The target was the nucleoside-triphosphatase CW700_07310 from Candidatus Bathyarchaeota.

Target sequence: MPRILLTGLPGSGKSTVLLRVVERLRGEGLRIGGIITPEVRVGGRRVAFKVVDLHSGREGLLASVDRIGGPRVGRYRVDVKGFEEVALPALEYAERECDLICIDEIGRMELFSQAFRRRVEELFRSGKPLLAVVHRDYVRAYGRRGTLIRVTPENREDLVEVITSMIMGERRQREG

Starting minibinder: RRERERRRERRREKERLLREMTRFMRRMERISNRMERNGGSRRDREELERLEEDFQRFLRRFVRFKRQ

In silico complex, binder last:
Amino acid sequence: MPRILLTGLPGSGKSTVLLRVVERLRGEGLRIGGIITPEVRVGGRRVAFKVVDLHSGREGLLASVDRIGGPRVGRYRVDVKGFEEVALPALEYAERECDLICIDEIGRMELFSQAFRRRVEELFRSGKPLLAVVHRDYVRAYGRRGTLIRVTPENREDLVEVITSMIMGERRQREG
Amino acid sequence: RRERERRRERRREKERLLREMTRFMRRMERISNRMERNGGSRRDREELERLEEDFQRFLRRFVRFKRQ
Repeated sequence: MPRILLTGLPGSGKSTVLLRVVERLRGEGLRIGGIITPEVRVGGRRVAFKVVDLHSGREGLLASVDRIGGPRVGRYRVDVKGFEEVALPALEYAERECDLICIDEIGRMELFSQAFRRRVEELFRSGKPLLAVVHRDYVRAYGRRGTLIRVTPENREDLVEVITSMIMGERRQREG
Repeated sequence: RRERERRRERRREKERLLREMTRFMRRMERISNRMERNGGSRRDREELERLEEDFQRFLRRFVRFKRQ
């Protein structure tokens, strides 16, 4: 079963590749779950990150500049409990009910949650199909747990096609 | 006319590169799956390292192709 890990520089299109693959696979009838962590901007300035359950659309706070308390990453304070309240049920549902688990991102903010760290380890061992964005600082820890691909502006459209085909090819083999 | 031929050649080269990319990814997937089952033997780690190096060289070729 594929475990596909996307890395690359900020702005390379990692999240775009993941979301476009999700869109295409949903169009093919796959049930897709997991989490994404989109940025929140006010007046053009990035002030926070959400966590969103891909299945239900439930949202929570990952980090914000206005938060008091919690671990610090740059200008942001991480809401570990708020993140866990969305992410852990999302990942549990995805493992139980979905054809593909997506995680954007396995990164510094998210890994302040020890429960999330343990859950990611369990998912890697489970053999369930996985598509994840891995922050470049964590490539050494996670990059060999799957197929690691560096996303660049030059390859991102082609990666959407390749990744979609690999996941659909594996699904057909299981069903056939 | 000559430009149409160049566009066809470029499309074929792209298709070959995408097939090569898929083959790299599947080979790495097989090794990674074996490492999850057996705890990551020294032989598996060395094999994956060599394959990752080859894949990085391939990706640099792919970037050069796309920039043409």

All structures and outcomes described here were computed, and none was measured in an experiment.

The first variant was T22→F + F55→Y. Binder T22, in helix 1, grazed target V162 and M166, while F55, in helix 2, brushed target L148. The pair underperformed in silico against the starting design, which remained the parent sequence. No reliable pose emerged, and although extra bulk may have been the problem, neither mutation could be blamed alone.

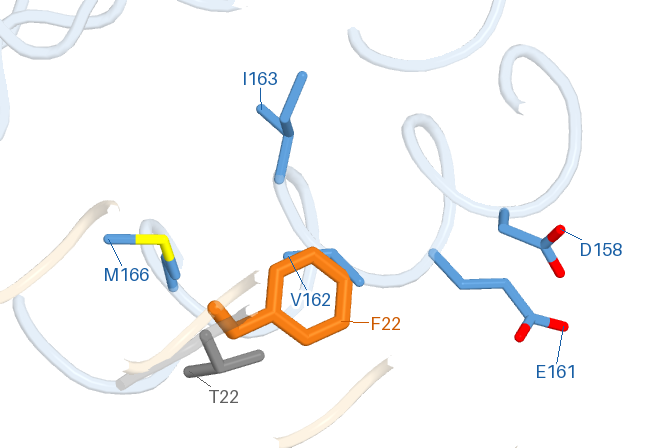
T22→F laid onto the parent's pose near target V162 and M166, with the old side chain gray, the new one orange and target residues blue. Throughout, dashed lines are the polar contacts of just the one model drawn; the description keeps to bonds found in a majority of the models.

Next came E49→D + K66→R in helix 2. Binder E49 formed a salt bridge with target R144, and K66 formed one with target D158 while touching E154. The change was predicted to be harmless, without real gain, and was not kept. In a shifted pose, D49 still paired with R144, and R66 bridged target D158 and E161. Conserving both charges probably preserved the balance.

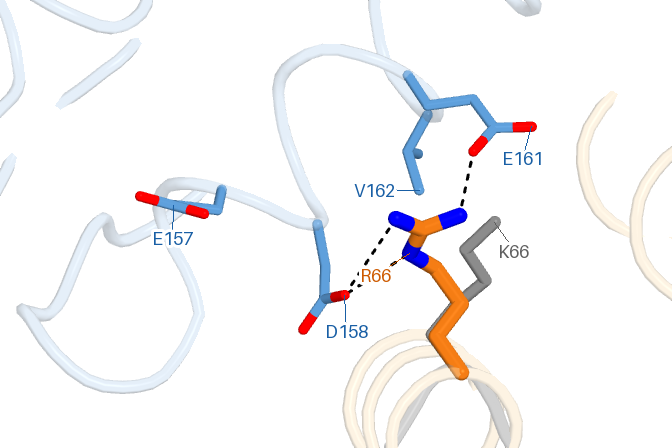
K66→R near target D158 and E161, with the old binder laid onto the new pose.

M25→R altered a helix 1 residue that lay against target T147, I149, V162 and M166, with a backbone hydrogen bond to T147. The modelled interaction got weaker. The variant could not be placed with confidence, plausibly because a charged group is costly to bury in this largely nonpolar patch.

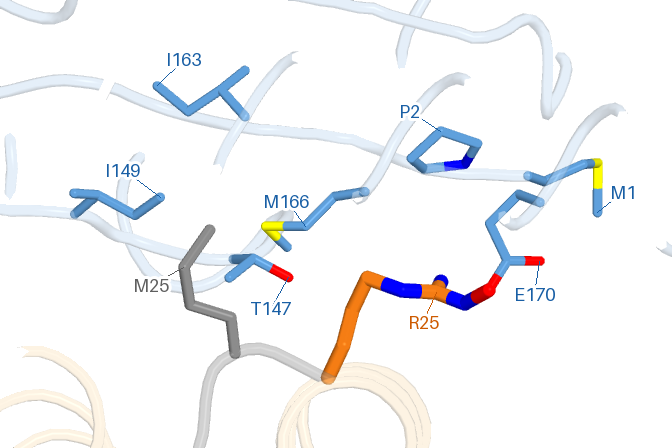
M25→R with target P2, T147, I149 and M166.

R26→F replaced the neighbouring binder arginine, which only skimmed target M166. This was predicted to be harmful. The pose became uncertain, a result that so marginal a contact did not explain.

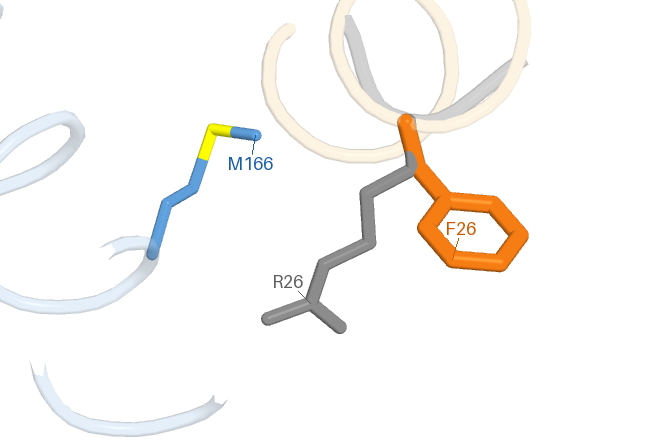
R26→F laid onto the parent's pose beside target M166.

M25→W + E36→D changed the methionine over target T147 and M166 together with a helix 1 glutamate salt-bridged to target R145. The variant was expected to be a weaker binder and gave no dependable pose. Tryptophan may have been too large, or aspartate too short to reach its partner.

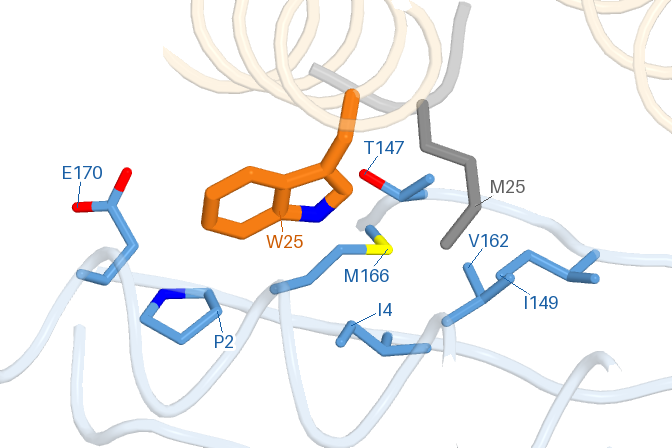
M25→W with target T147, I149, V162 and M166.

K14→M took a helix 1 lysine that paired with target D158. It underperformed in silico, leaving the starting design as the parent sequence. The binder's placement was doubtful, but methionine cannot form a salt bridge, so the lost charge was a likely cause.

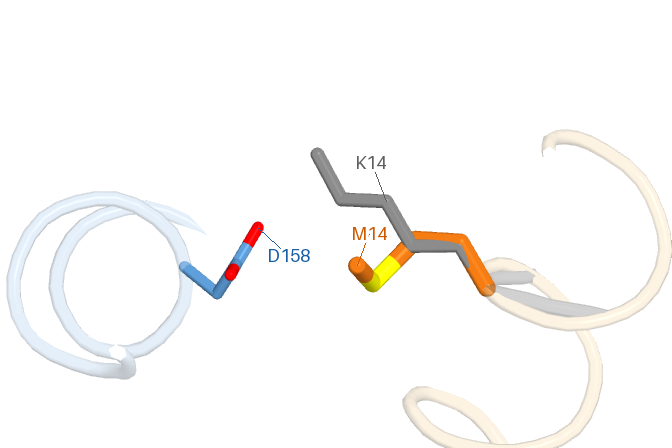
K14→M laid onto the parent's pose near target D158.

E49→D + E52→R changed two helix 2 glutamates, both salt-bridged to target R144. The modelled interaction got much stronger, and this became the parent sequence. D49 kept its bridge and binder R45 came to rest against R144, but R52 put a like charge nearby and binder S32 lost several hydrogen bonds. These contacts did not readily explain the gain. The earlier neutral variant containing D49 hinted that R52 mattered, though neither mutation was tested alone.

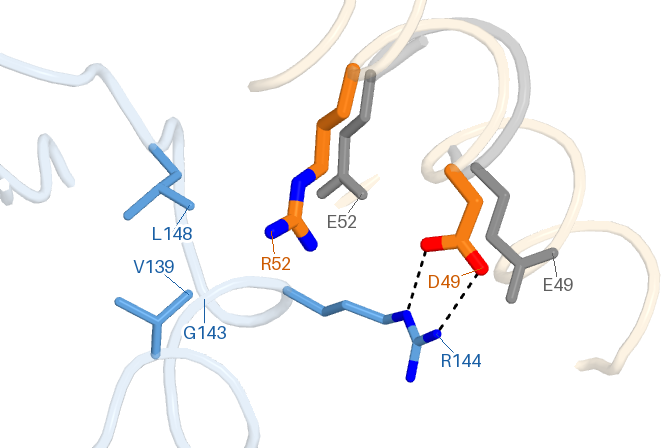
E49→D + E52→R with target G143, R144 and L148.

E29→D + N33→D followed in helix 1. Binder E29 touched target M1 and P2, made a backbone hydrogen bond to T147 and sat near the like-charged E170; N33 hydrogen-bonded to target R3 and the M1 backbone. The pair was predicted to be very harmful, and no trustworthy pose was found. Shortening one side chain and charging the other may have disturbed the fit at the target's N-terminus.

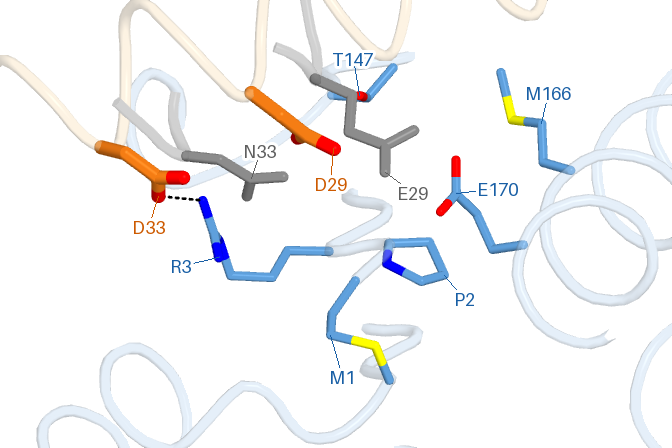
E29→D + N33→D with target M1, P2, R3 and E170.

E29→Y changed only the glutamate beside target M1, P2 and E170. It underperformed the parent sequence in silico. Tyrosine still touched M1 and P2 and hydrogen-bonded to the M1 backbone, but the bond to T147 disappeared, as did binder N33's bond to M1. Those losses may have outweighed any relief from repulsion.

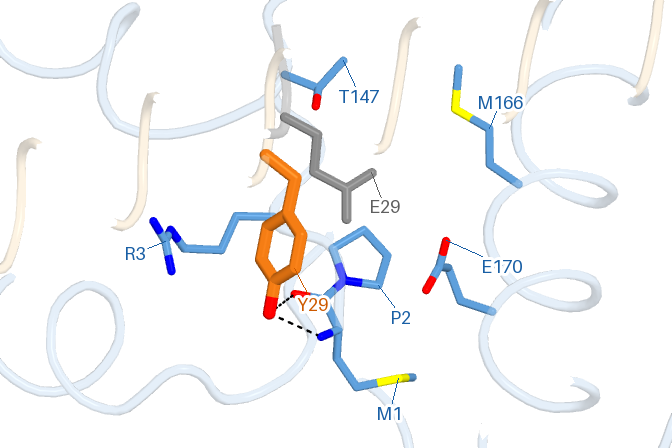
E29→Y with target M1, P2 and T147.

E29→K reversed the charge of that same glutamate near target E170. The variant was expected to be a far weaker binder, and its pose was unresolved. Lysine might have complemented E170, so the three substitutions together suggested that glutamate offered something else, perhaps its fit or salt bridges within the arginine-rich binder.

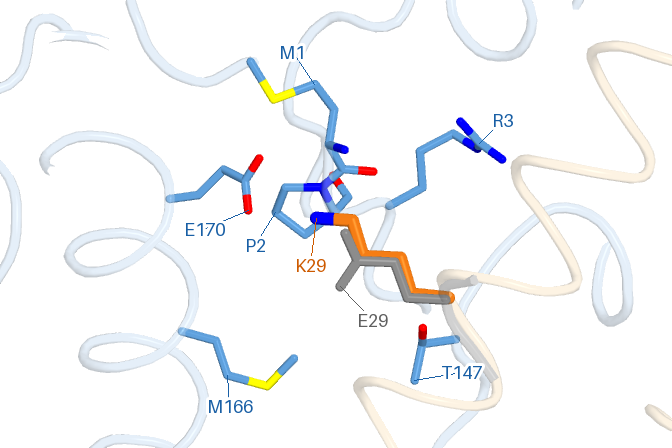
E29→K laid onto the parent's pose near target P2, R3 and E170.

M25→H revisited the binder methionine, which now lay against target T147 and M166 and kept its backbone bond to T147. The mutation was predicted to be helpful and was carried forward. Histidine touched target P2, T147, M166 and E170 and hydrogen-bonded to T147. The pose shifted, bringing binder F55 onto M166 and moving K14's salt bridge from target D158 to E161. A compact, mostly neutral ring probably suited this patch's polar rim better than charged arginine or bulky tryptophan.

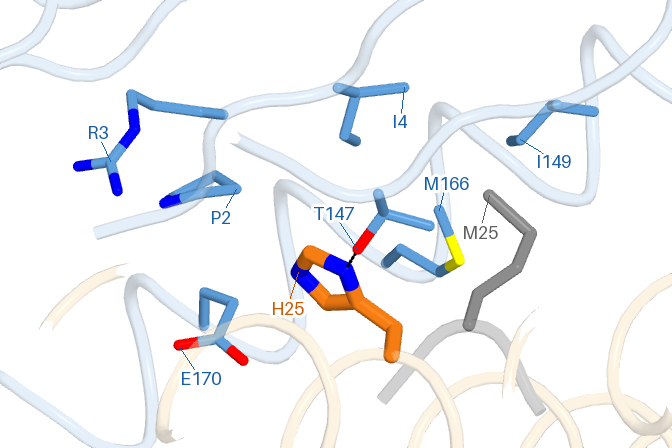
M25→H with target P2, T147, M166 and E170.

In S32→Q + R52→Y, the helix 1 serine had hydrogen-bonded to target R3 and touched R145, while the arginine had lain along target L148 and bonded to the G143 backbone. The modelled interaction got much weaker, and the pair was dropped. Q32 bonded to the backbone of target R144 and G146 instead of R3, and Y52 kept only the L148 contact. Farther along helix 2, Q56 and L59 lost contacts with target R150 and N155. Either larger group could have unsettled the fit.

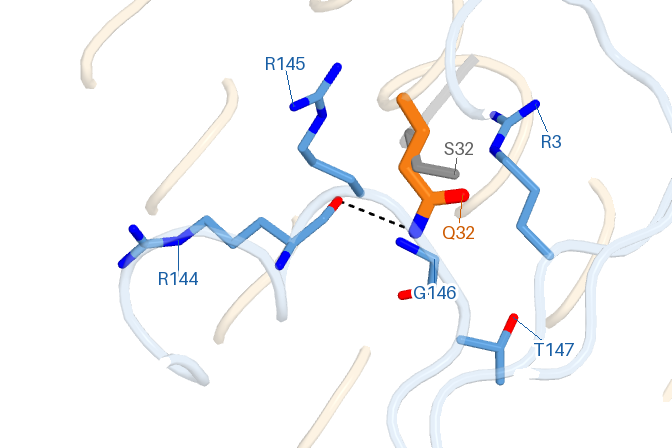
S32→Q with target R3, R144, R145 and G146.

M28→E replaced a helix 1 methionine resting on target T147. It underperformed badly in silico. With no credible pose, the cause could only be inferred: a carboxylate would be poorly solvated where a nonpolar side chain had covered the target's strand.

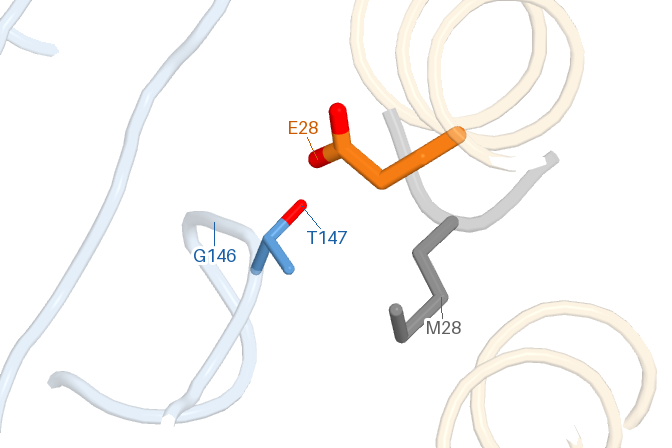
M28→E with target G146 and T147.

L48→H changed a helix 2 leucine that leaned on target R144. The variant outperformed the parent sequence in silico and replaced it. Histidine kept the R144 contact and added a hydrogen bond to the target G146 backbone, while binder H25 reached target I4, although Q56 and L59 lost their R150 and N155 contacts. The likely advantage was a side chain that could both pack against the loop and bond to it.

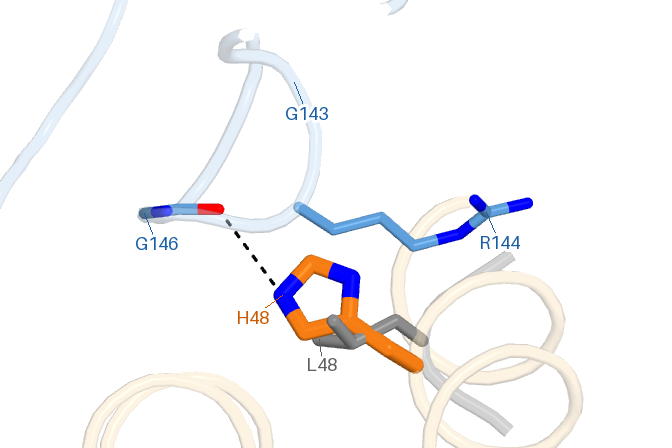
L48→H with target R144 and G146.

T22→N altered the binder threonine at the edge of target M166. It was predicted to be harmless but no improvement, and was not retained. Asparagine met M166 and hydrogen-bonded to target S165, and the Q56 and L59 contacts returned. However, binder H25 lost target I4 and R26 lost its bond to target Q173, so gains and losses may have cancelled.

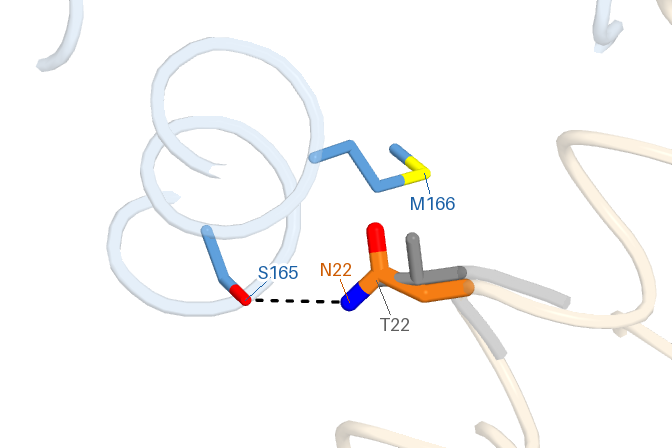
T22→N with target S165 and M166.

The best design carried M25→H + L48→H + E49→D + E52→R. It had a confidently modelled interface and was expected to be a much stronger binder than the start.

Final sequence: RRERERRRERRREKERLLREMTRFHRRMERISNRMERNGGSRRDREEHDRLREDFQRFLRRFVRFKRQ

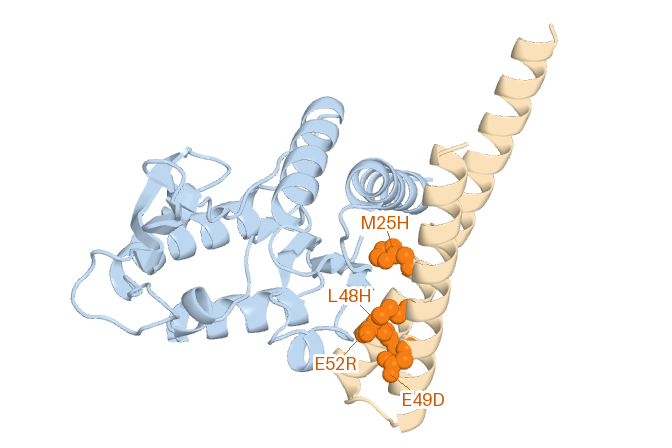
The final complex, with the target pale blue, the binder pale orange and the side chains changed from the start as orange spheres.

The predictions favored a binder with a largely nonpolar centre. Binder M28 covered target T147, and H25 supplied a modest ring and a hydrogen bond between T147 and M166. Binder L18, M21, F55, L59 and F62, mostly untested, lined the surface formed by target I149, L159, V162 and M166. At one end, positive side chains at binder 14 and 66 complemented the acidic patch of target D158 and E161. At the other, the target's G143–G146 loop favored acidic partners for its arginines, binder E36 and D49, and hydrogen-bonding side chains for its backbone, binder S32, H48 and R52.

The predictions argued against arginine at binder 25, glutamate at 28, and replacing K14, R26 or E29, even though E29 sat near a like charge. Larger groups at 22, 25, 32 and 55, tyrosine at 52, and aspartate at 33 or 36 also warranted caution, though that evidence came from paired mutations.